# Shaping an antibody Fv against endoribonuclease YbeY

The starting design is an antibody Fv that sits on endoribonuclease YbeY, from candidate-phyla bacteria, mainly through its three VH loops. All structures and binding outcomes described here are computational estimates, and none has been measured.

Target sequence: MREIFINPGRYEINVAALERLVDGILTCEGAPSKLRIEITYTDDSYIKKLNSRYLGRNYPTDCMCFILPDEARNREIADIYISYDRAVEQAKTRKETLDFELAILTAHGVLHAVGYGDDKLIEEKQEDYANRFFSTRTP

Starting design: VH: QVQLQQSGAELARPGASVKLSCKASGYTFTSDTIQWLKQRPGQGLEWIGAIQPILGITKFTQKFKDKATLTADKSSTTAYMQLSSLASEDSAVYYCARRSGILQIRKYWGQGTTLTVSS VL: QAVVTQESALTTSPGETVTLTCRSSTGAVTTSNYANWVQEKPDHLFTGLIGGTSNRAPGVPARFSGSLIGDKAALIITGAQTEDEAIYFCALFYSGVYVFGGGTKLTVL

Predicted starting complex, target first:
Amino acid sequence: MREIFINPGRYEINVAALERLVDGILTCEGAPSKLRIEITYTDDSYIKKLNSRYLGRNYPTDCMCFILPDEARNREIADIYISYDRAVEQAKTRKETLDFELAILTAHGVLHAVGYGDDKLIEEKQEDYANRFFSTRTP
Amino acid sequence: QVQLQQSGAELARPGASVKLSCKASGYTFTSDTIQWLKQRPGQGLEWIGAIQPILGITKFTQKFKDKATLTADKSSTTAYMQLSSLASEDSAVYYCARRSGILQIRKYWGQGTTLTVSS
Amino acid sequence: QAVVTQESALTTSPGETVTLTCRSSTGAVTTSNYANWVQEKPDHLFTGLIGGTSNRAPGVPARFSGSLIGDKAALIITGAQTEDEAIYFCALFYSGVYVFGGGTKLTVL
């Protein structure tokens, strides 16, 4: 069984809904059952530090992902960081709920961990998955 | 786009060491690894090992654990493989390839480096 | 340890569907083996086609597909073309390491 660990940090986040979204994406993409996903929601300041330390870039980004071995359990860990600040800005710009924009960014980060690059395909998939598996939007 | 440029052909004596390089350009995500493979003439591919270049985490097939050392320099986006205690069976073409994500797609490969270990 | 076995050679014609297979000595191939398919063309030109059993790499033609069939991973070329003449390697993942098959030489006449 996959392990999905969501660390909301100091933010109020619908952890259960995001867990269902992540599991839905991984199932549809054919990810193995021996996988651990860790998703941490944080601010632009922390992501900027990660981006600078590991990539030499001194500006924030929407998300970062690291793939790490877990030799004790004979599996891999995808360690994903998502900018809460970017979700807030996108919710204002797109006039969407914050919960839905967090779902979009979470899907984006998971799809990168799967192996998709930044192109039209990942953008189409993140929207489709959020609409299919993250149903906190009120009609 | 993404390219992997490998160092040039090497000629070495038995017992020596050699260090091969693989420079990545055209960048993507921190989730990538650089993987190394060996192909002897008329034979298939052998997977040597991989390095996550940002964190330096490595993994090796058991056969190569004492033969190969993998390192990376993230500032130059270059991965290195050092082969030690060279013998005639180490003569081969060595490839690097980039793995993207947990579904392990290896679209991009280097052009290969030919190593000849002369007796 | 694990051995990955492929057909040594297959021949097909333009327009035909051909299936290449990939067998594991340890048992049935599952999605946890992350079956990979790699094409080698002349002058050691390697290109990854499929990862994670069925995920097509960006820019790879739609005629290439991957799946599990019975106990094996499969690469299916639907409507083979003359430029598909190449050697095709399968790789399977076992506990952090990959094992490559011997490669299948595909001839398109």
């Amino acid at each position: 069984m996959r392990e999905i660990f969501i660390n909301p940090g100091r933010y109020e986040i619908n952890v259960a809904a995001l867990e269902r979204l992540v599991d839905g994406i991984l199932t549809c993409e054919g990810a193995p059952s021996k996988l651990r996903i860790e998703i941490t929601y944080t601010d632009d300041s922390y992501i900027k530090k990660l981006n600078s330390r590991y990539l030499g870039r001194n500006y924030p980004t929407d998300c970062m992902c690291f793939i790490l071995p877990d030799e004790a359990r004979n599996r891999e860990i995808a360690d994903i960081y998502i900018s809460y600040d970017r979700a807030v800005e996108q919710a204002k710009t797109r006039k969407e709920t914050l919960d839905f924009e967090l779902a979009i960014l979470t899907a984006h980060g998971v799809l990168h961990a799967v192996g998709y690059g930044d192109d039209k395909l990942i953008e189409e998939k993140q929207e489709d998955y959020a609409n299919r598996f993250f149903s906190t939007r009120t009609p | 786009q993404v390219q992997l440029q490998q160092s040039g052909a090497e000629l070495a004596r038995p017992g020596a060491s050699v260090k091969l390089s693989c420079k990545a350009s055209g960048y993507t995500f921190t989730s990538d690894t650089i993987q190394w493979l060996k192909q002897r003439p008329g034979q298939g591919l052998e997977w040597i090992g991989a390095i996550q270049p940002i964190l330096g985490i490595t993994k090796f097939t058991q056969k190569f654990k004492d033969k190969a050392t993998l390192t990376a320099d993230k500032s130059s986006t270059t991965a290195y493989m050092q082969l030690s205690s060279l013998a005639s069976e180490d003569s081969a073409v060595y490839y690097c390839a980039r793995r993207s994500g947990i579904l392990q797609i290896r679209k991009y490969w280097g052009q290969g480096t030919t190593l000849t270990v002369s007796s | 340890q694990a051995v990955v076995t492929q057909e040594s050679a297959l021949t097909t014609s333009p327009g035909e569907t051909v299936t290449l297979t990939c067998r594991s000595s340890t048992g049935a191939v599952t999605t946890s083996n992350y079956a990979n398919w790699v094409q080698e063309k002349p002058d050691h030109l390697f290109t990854g086609l499929i990862g994670g059993t069925s995920n097509r790499a960006p820019g790879v033609p739609a005629r290439f597909s991957g799946s599990l069939i019975g106990d094996k991973a499969a690469l299916i070329i639907t409507g083979a073309q003359t430029e598909d003449e190449a050697i095709y390697f399968c790789a399977l993942f076992y506990s952090g390491v990959y094992v490559f098959g011997g490669g299948t030489k595909l001839t398109v006449l």

Numbering is sequential along each chain and follows no antibody scheme. Binder residues are marked VH or VL, and unmarked residues belong to the target.

In CDR-H1, VH Thr30 rests against Leu55 and Phe66 and hydrogen-bonds to the Cys65 backbone, while VH Ser31 meets Ile67. In CDR-H2, VH Ile54, VH Leu55 and VH Ile57 cover a hydrophobic patch of Tyr54, Leu55, Phe66 and Pro69. Salt bridges join VH Lys59 to Glu71 and VH Arg99 to Glu76.

In CDR-H3, VH Ile102 and VH Leu103 combine nonpolar packing with backbone hydrogen bonds to Ala113 and Val114. VL Tyr34 leans on Pro32.

## CDR-H3, CDR-H1 and CDR-L1

VH Gly101→Ser + VL Ser32→Arg is predicted to bind far worse than the starting design. The glycine lies at the edge of contact with His112 through Gly115, and VL Ser32 grazes Pro32 and Ser33. The mutant cannot be placed reliably, so its contacts are unknown. Either larger residue could crowd the interface, and their effects cannot be separated.

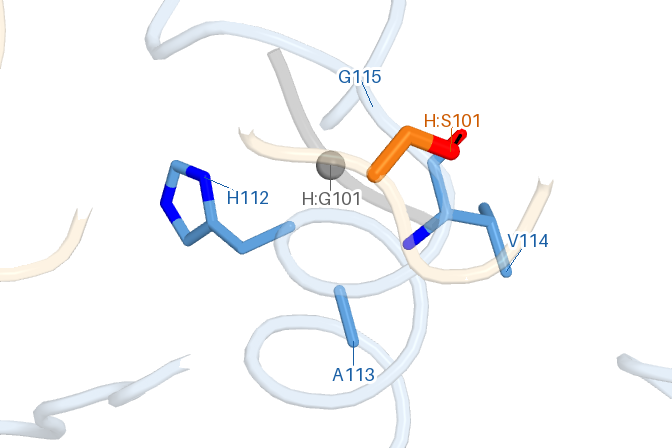
VH Gly101→Ser beside His112, Ala113, Val114 and Gly115, with the old residue gray, the new one orange and the target blue. Only one of the repeated predictions is pictured each time, with dashes for its possible hydrogen bonds; a bond that most other predictions lack is treated as absent in the text.

VH Tyr27→Trp + VH Arg99→Tyr is predicted to bind worse. VH Tyr27 only brushes Leu55 and Arg57, whereas VH Arg99 pairs with Glu76. Tyrosine cannot supply that positive charge, which is a plausible cause, although two changes and an uncertain pose leave the question open.

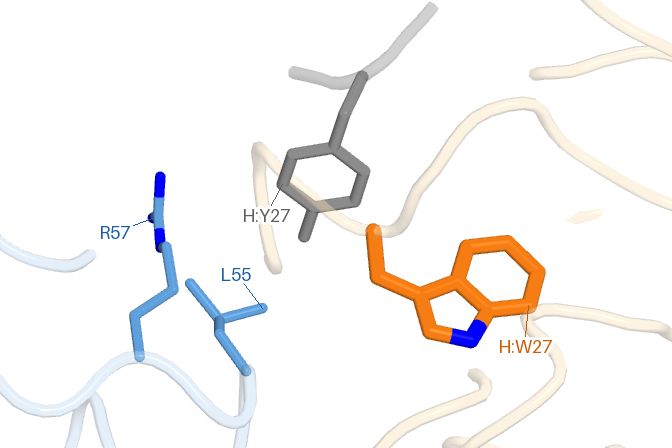
VH Tyr27→Trp near Leu55 and Arg57, with the mutant laid onto the earlier design's pose.

With VH Leu103→Val, predicted binding is about the same. Like leucine, valine sits against Ala31 and Val114 and keeps the backbone hydrogen bond to Val114. A shorter hydrophobic side chain seems sufficient, but it offers no clear gain, so leucine stays.

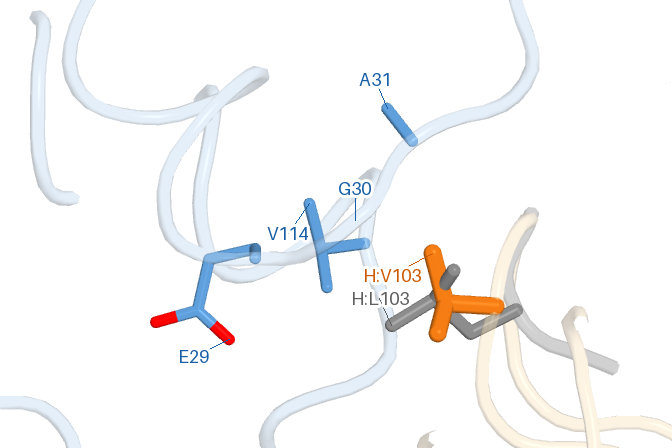
VH Leu103→Val among Glu29, Gly30, Ala31 and Val114.

Next door, VH Ile102→Tyr is predicted to bind worse. Isoleucine fits against Leu35 and Ile67 while its backbone bonds to Ala113, and the mutant has no dependable pose. This nonpolar site may poorly accommodate a long aromatic side chain tipped with a hydroxyl.

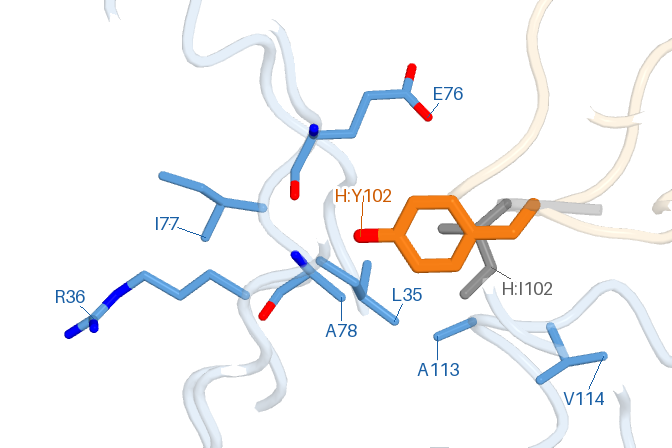
VH Ile102→Tyr with nearby residues including Leu35, Glu76, Ala113 and Val114.

VH Ser31→Gly leaves predicted binding essentially unchanged. The serine's contact with Ile67 gives way to a backbone hydrogen bond with Cys65, and VH Phe29 now touches Cys65 too. The gains may simply offset the loss. The starting design remains the current lead.

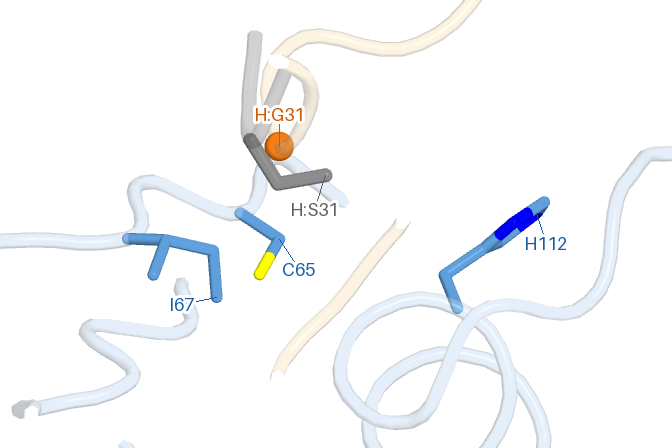
VH Ser31→Gly beside Cys65, Ile67 and His112.

## CDR-L3, CDR-H3 and CDR-H2

VL Gly96→Leu is predicted to bind far better. Glycine scarcely reaches Asn74, but leucine lies against Glu71, Asn74 and Arg75. Elsewhere, VH Phe29 gains contact with Asp118. Although the leucine's partners are polar, their side chains contain methylene groups on which a hydrophobic residue can rest, so it probably fills unused space along this loop. This mutant becomes the current lead.

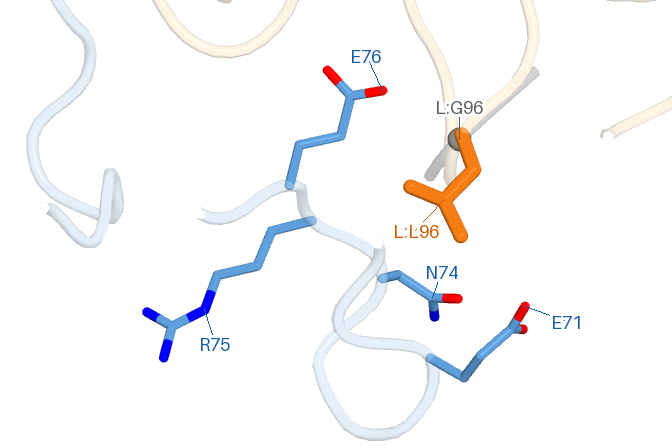
VL Gly96→Leu beside Glu71, Asn74, Arg75 and Glu76.

On that background, VH Ile102→Gly is predicted to bind far worse. In the current lead, isoleucine contacts Leu35 and Glu76 and retains its backbone bond to Ala113. With glycine, no trustworthy pose emerges. Removing the side chain probably costs packing and loosens the loop. Together with the tyrosine result, this suggests a site that needs a side chain of fitting size and shape.

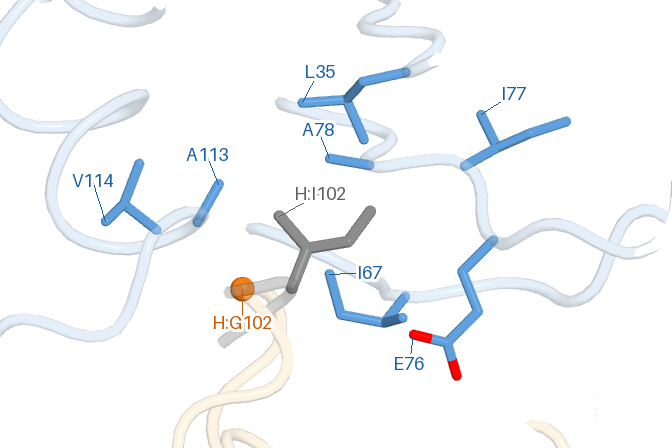
VH Ile102→Gly laid onto the earlier design's pose, near Leu35, Ile67, Glu76 and Ala113.

The mutant VH Ser100→Asp is predicted to bind worse. Both residues only skim Val114 and Gly115, but VL Thr31 loses its contact with Pro32 and VL Asn55 its hydrogen bond to Glu29. A carboxylate is costly to shield from water without a compensating partner, and it may shift how the Fv sits.

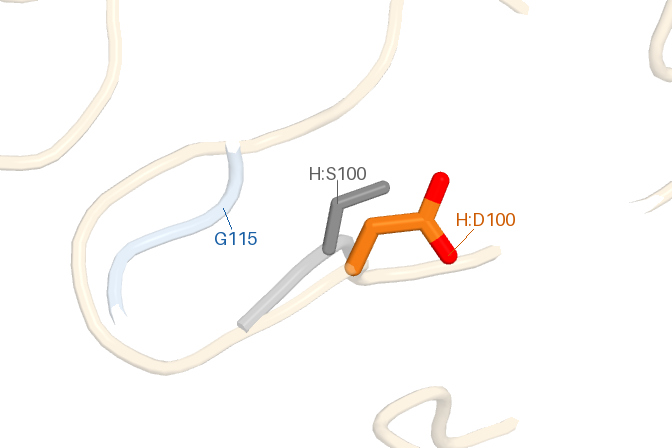
VH Ser100→Asp beside Gly115.

VH Gln52→Asn + VL Ser95→Asn is predicted to bind better. VH position 52 stays in marginal contact with Ile67. VL Asn95 preserves the serine's packing against Asn74 and adds a hydrogen bond to it, as suits an amide that can both donate and accept. VH Lys74 also gains a bond to the Arg53 backbone. The new bonds may explain the result, but neither change is tested alone. Both enter the current lead.

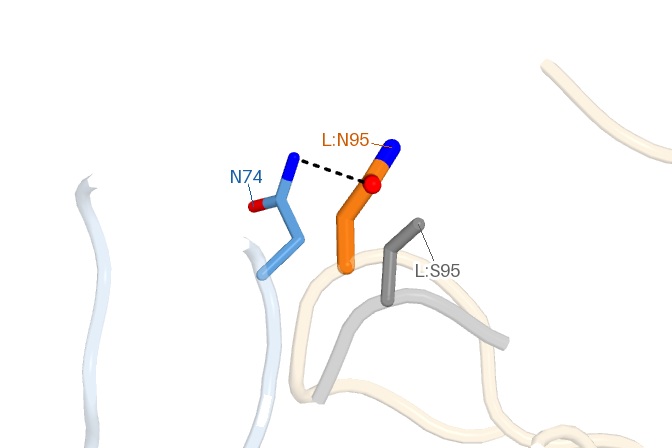
VL Ser95→Asn beside Asn74.

## CDR-H1 and CDR-H3 around target His112 and Gly115

VH Asp32→Ser is predicted to bind worse. Neither residue holds a steady contact with the target, so the effect is probably indirect, perhaps through loop shape. VH Gln104 gains a hydrogen bond to Glu76, but VH Ser31 parts from Cys65, VH Ser100 from Gly115, and VH Lys74 from the Arg53 backbone.

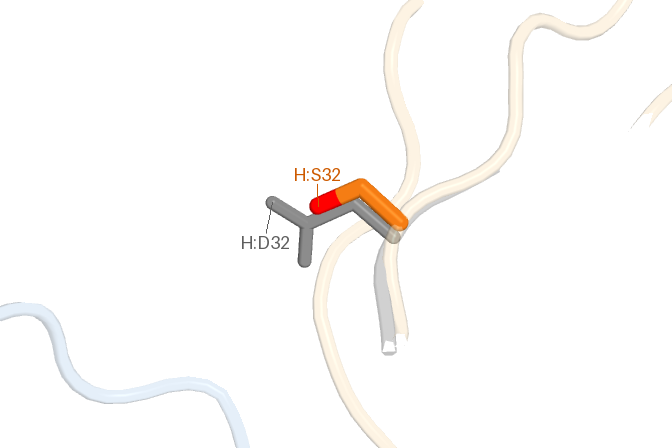
VH Asp32→Ser, with no target residue close enough to be drawn.

With VH Gly101→Asn, the Fv is predicted to bind far worse. Glycine lightly touches Ile67 and the His112–Gly115 stretch, while asparagine presses on Val114. Neighbouring CDR-H3 residues gain contacts, yet VH Phe29 loses its hold on His112, Gly117 and Asp118. A side chain here may displace the surrounding loops, which would also fit the earlier mutant containing VH Ser101.

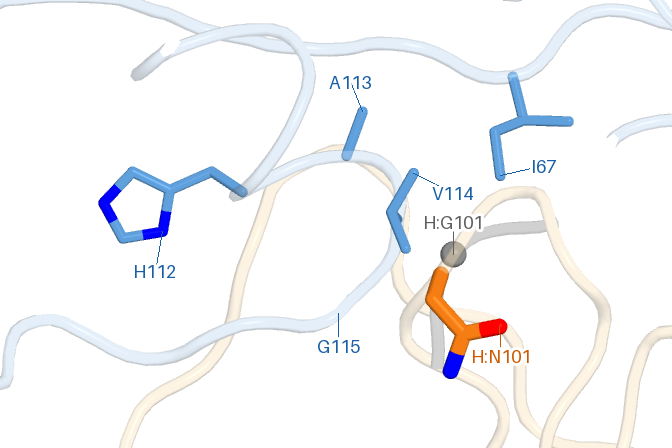
VH Gly101→Asn among Ile67, His112, Ala113, Val114 and Gly115.

VH Phe29→His is predicted to bind better. Phenylalanine contacts His112, Gly117 and Asp118, of which histidine keeps only His112. VL Asn55 gains a hydrogen bond to the Glu29 backbone, while VH Ser31 loses its packing and backbone bond with Cys65. These contacts do not readily explain the gain, though a more polar ring may suit the neighbourhood of His112 and Asp118. The change joins the current lead.

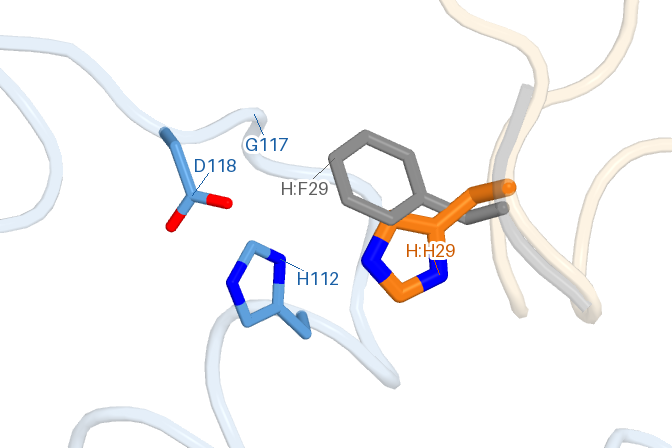
VH Phe29→His near His112, Gly117 and Asp118.

The pair VH Thr33→Ile + VH Ser100→Asp is predicted to bind far worse. VH position 33 has no lasting target contact in either form. VH Ser100 sits snugly against Gly115, whereas aspartate merely grazes Val114 and Gly115. VH Leu103 also loses Glu29, and VH Gln104 loses both its backbone bond to Val114 and its contact with Gly115. CDR-H3 appears less well seated, though the pair alone cannot show which change is responsible.

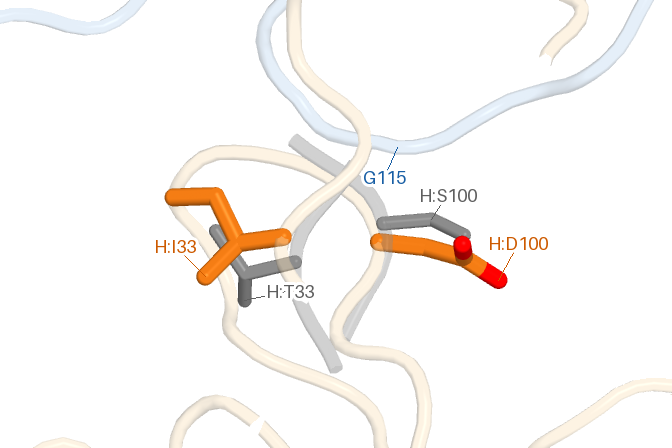
VH Thr33→Ile + VH Ser100→Asp, shown with Gly115.

For VH Lys107→Gln, predicted binding holds about level. Neither side chain engages the target steadily. VH Ile105 picks up Val114, Gly115 and Tyr116, while VH Ile102 and VH Gln104 lose backbone bonds to Val114 and VH Leu103 leaves Ala31. The loop seems to trade comparable interactions, and lysine is kept.

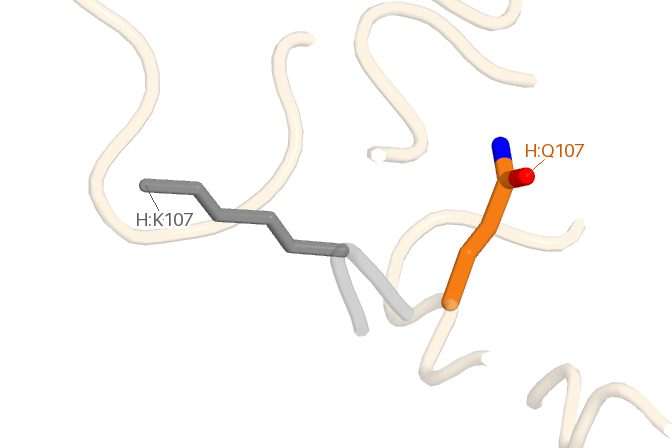
VH Lys107→Gln, with the old binder laid onto the new pose and no target residue near enough to draw.

VH Ser100→Asp, now made alone in the current lead, is predicted to bind far worse. Packing against Gly115 again fades to a glancing touch. VH His29 gains hydrogen bonds to Thr61, Cys65 and Asp118, but VH Thr30 loses Leu55, Phe66 and its bond to the Cys65 backbone. Aspartate is thus enough for a large predicted loss without the change at VH Thr33, possibly because its charge is poorly accommodated here.

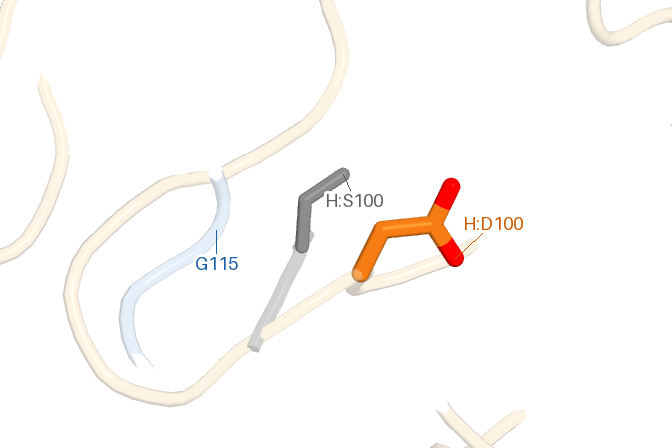
VH Ser100→Asp next to Gly115.

VH Ser31→Ala is predicted to bind about as well as the current lead. Alanine keeps the contact with Ile67 and adds one with Cys65. As with glycine, the hydroxyl seems dispensable, but removing it brings no clear benefit and serine stays.

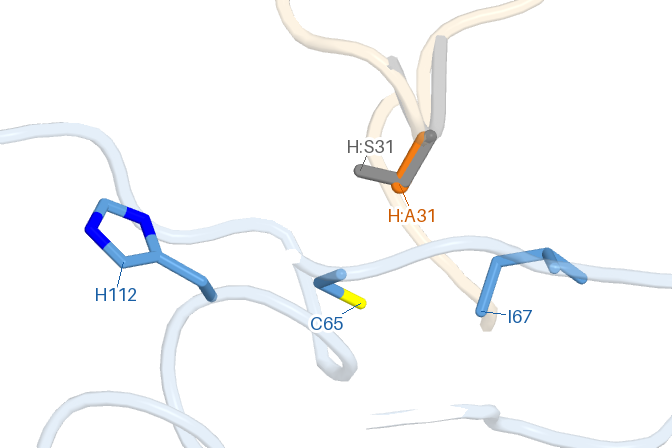
VH Ser31→Ala beside Cys65, Ile67 and His112.

## The whole interface

The best design carries VH Phe29→His + VH Gln52→Asn + VL Ser95→Asn + VL Gly96→Leu. It is predicted to bind far better than the starting design, and its interface is modelled with confidence.

Final design: VH: QVQLQQSGAELARPGASVKLSCKASGYTHTSDTIQWLKQRPGQGLEWIGAINPILGITKFTQKFKDKATLTADKSSTTAYMQLSSLASEDSAVYYCARRSGILQIRKYWGQGTTLTVSS VL: QAVVTQESALTTSPGETVTLTCRSSTGAVTTSNYANWVQEKPDHLFTGLIGGTSNRAPGVPARFSGSLIGDKAALIITGAQTEDEAIYFCALFYNLVYVFGGGTKLTVL

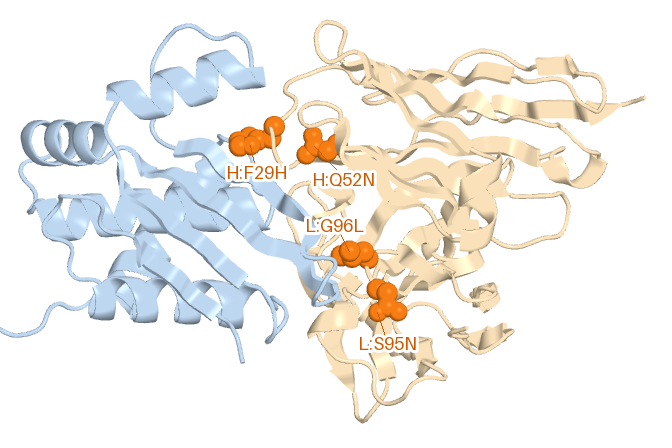
The final complex, with the target pale blue, the binder pale orange and the side chains that differ from the start as orange spheres.

The predictions favor a hydrophobic centre flanked by charge pairs. VH Thr30, VH Ile54 and VH Leu55 cover the patch around Tyr54, Leu55 and Phe66, while VH Lys59 and VH Arg99 pair with Glu71 and Glu76. CDR-H3 bonds to the target backbone from Ala113 to Gly115. Within that loop, isoleucine is preferred at VH 102, and either leucine or valine serves at VH 103.

Around this centre, the predictions favor leucine at VL 96, reaching the Glu71–Arg75 loop, and histidine at VH 29 beside His112. Asparagines at VL 95 and VH 52 are favored as a pair, and VH 31 accepts serine, alanine or glycine.

They disfavor aspartate at VH 100, adding a side chain to VH Gly101, tyrosine or glycine at VH 102, and serine in place of VH Asp32. Less certainly, they also argue against giving up the positive charge at VH 99.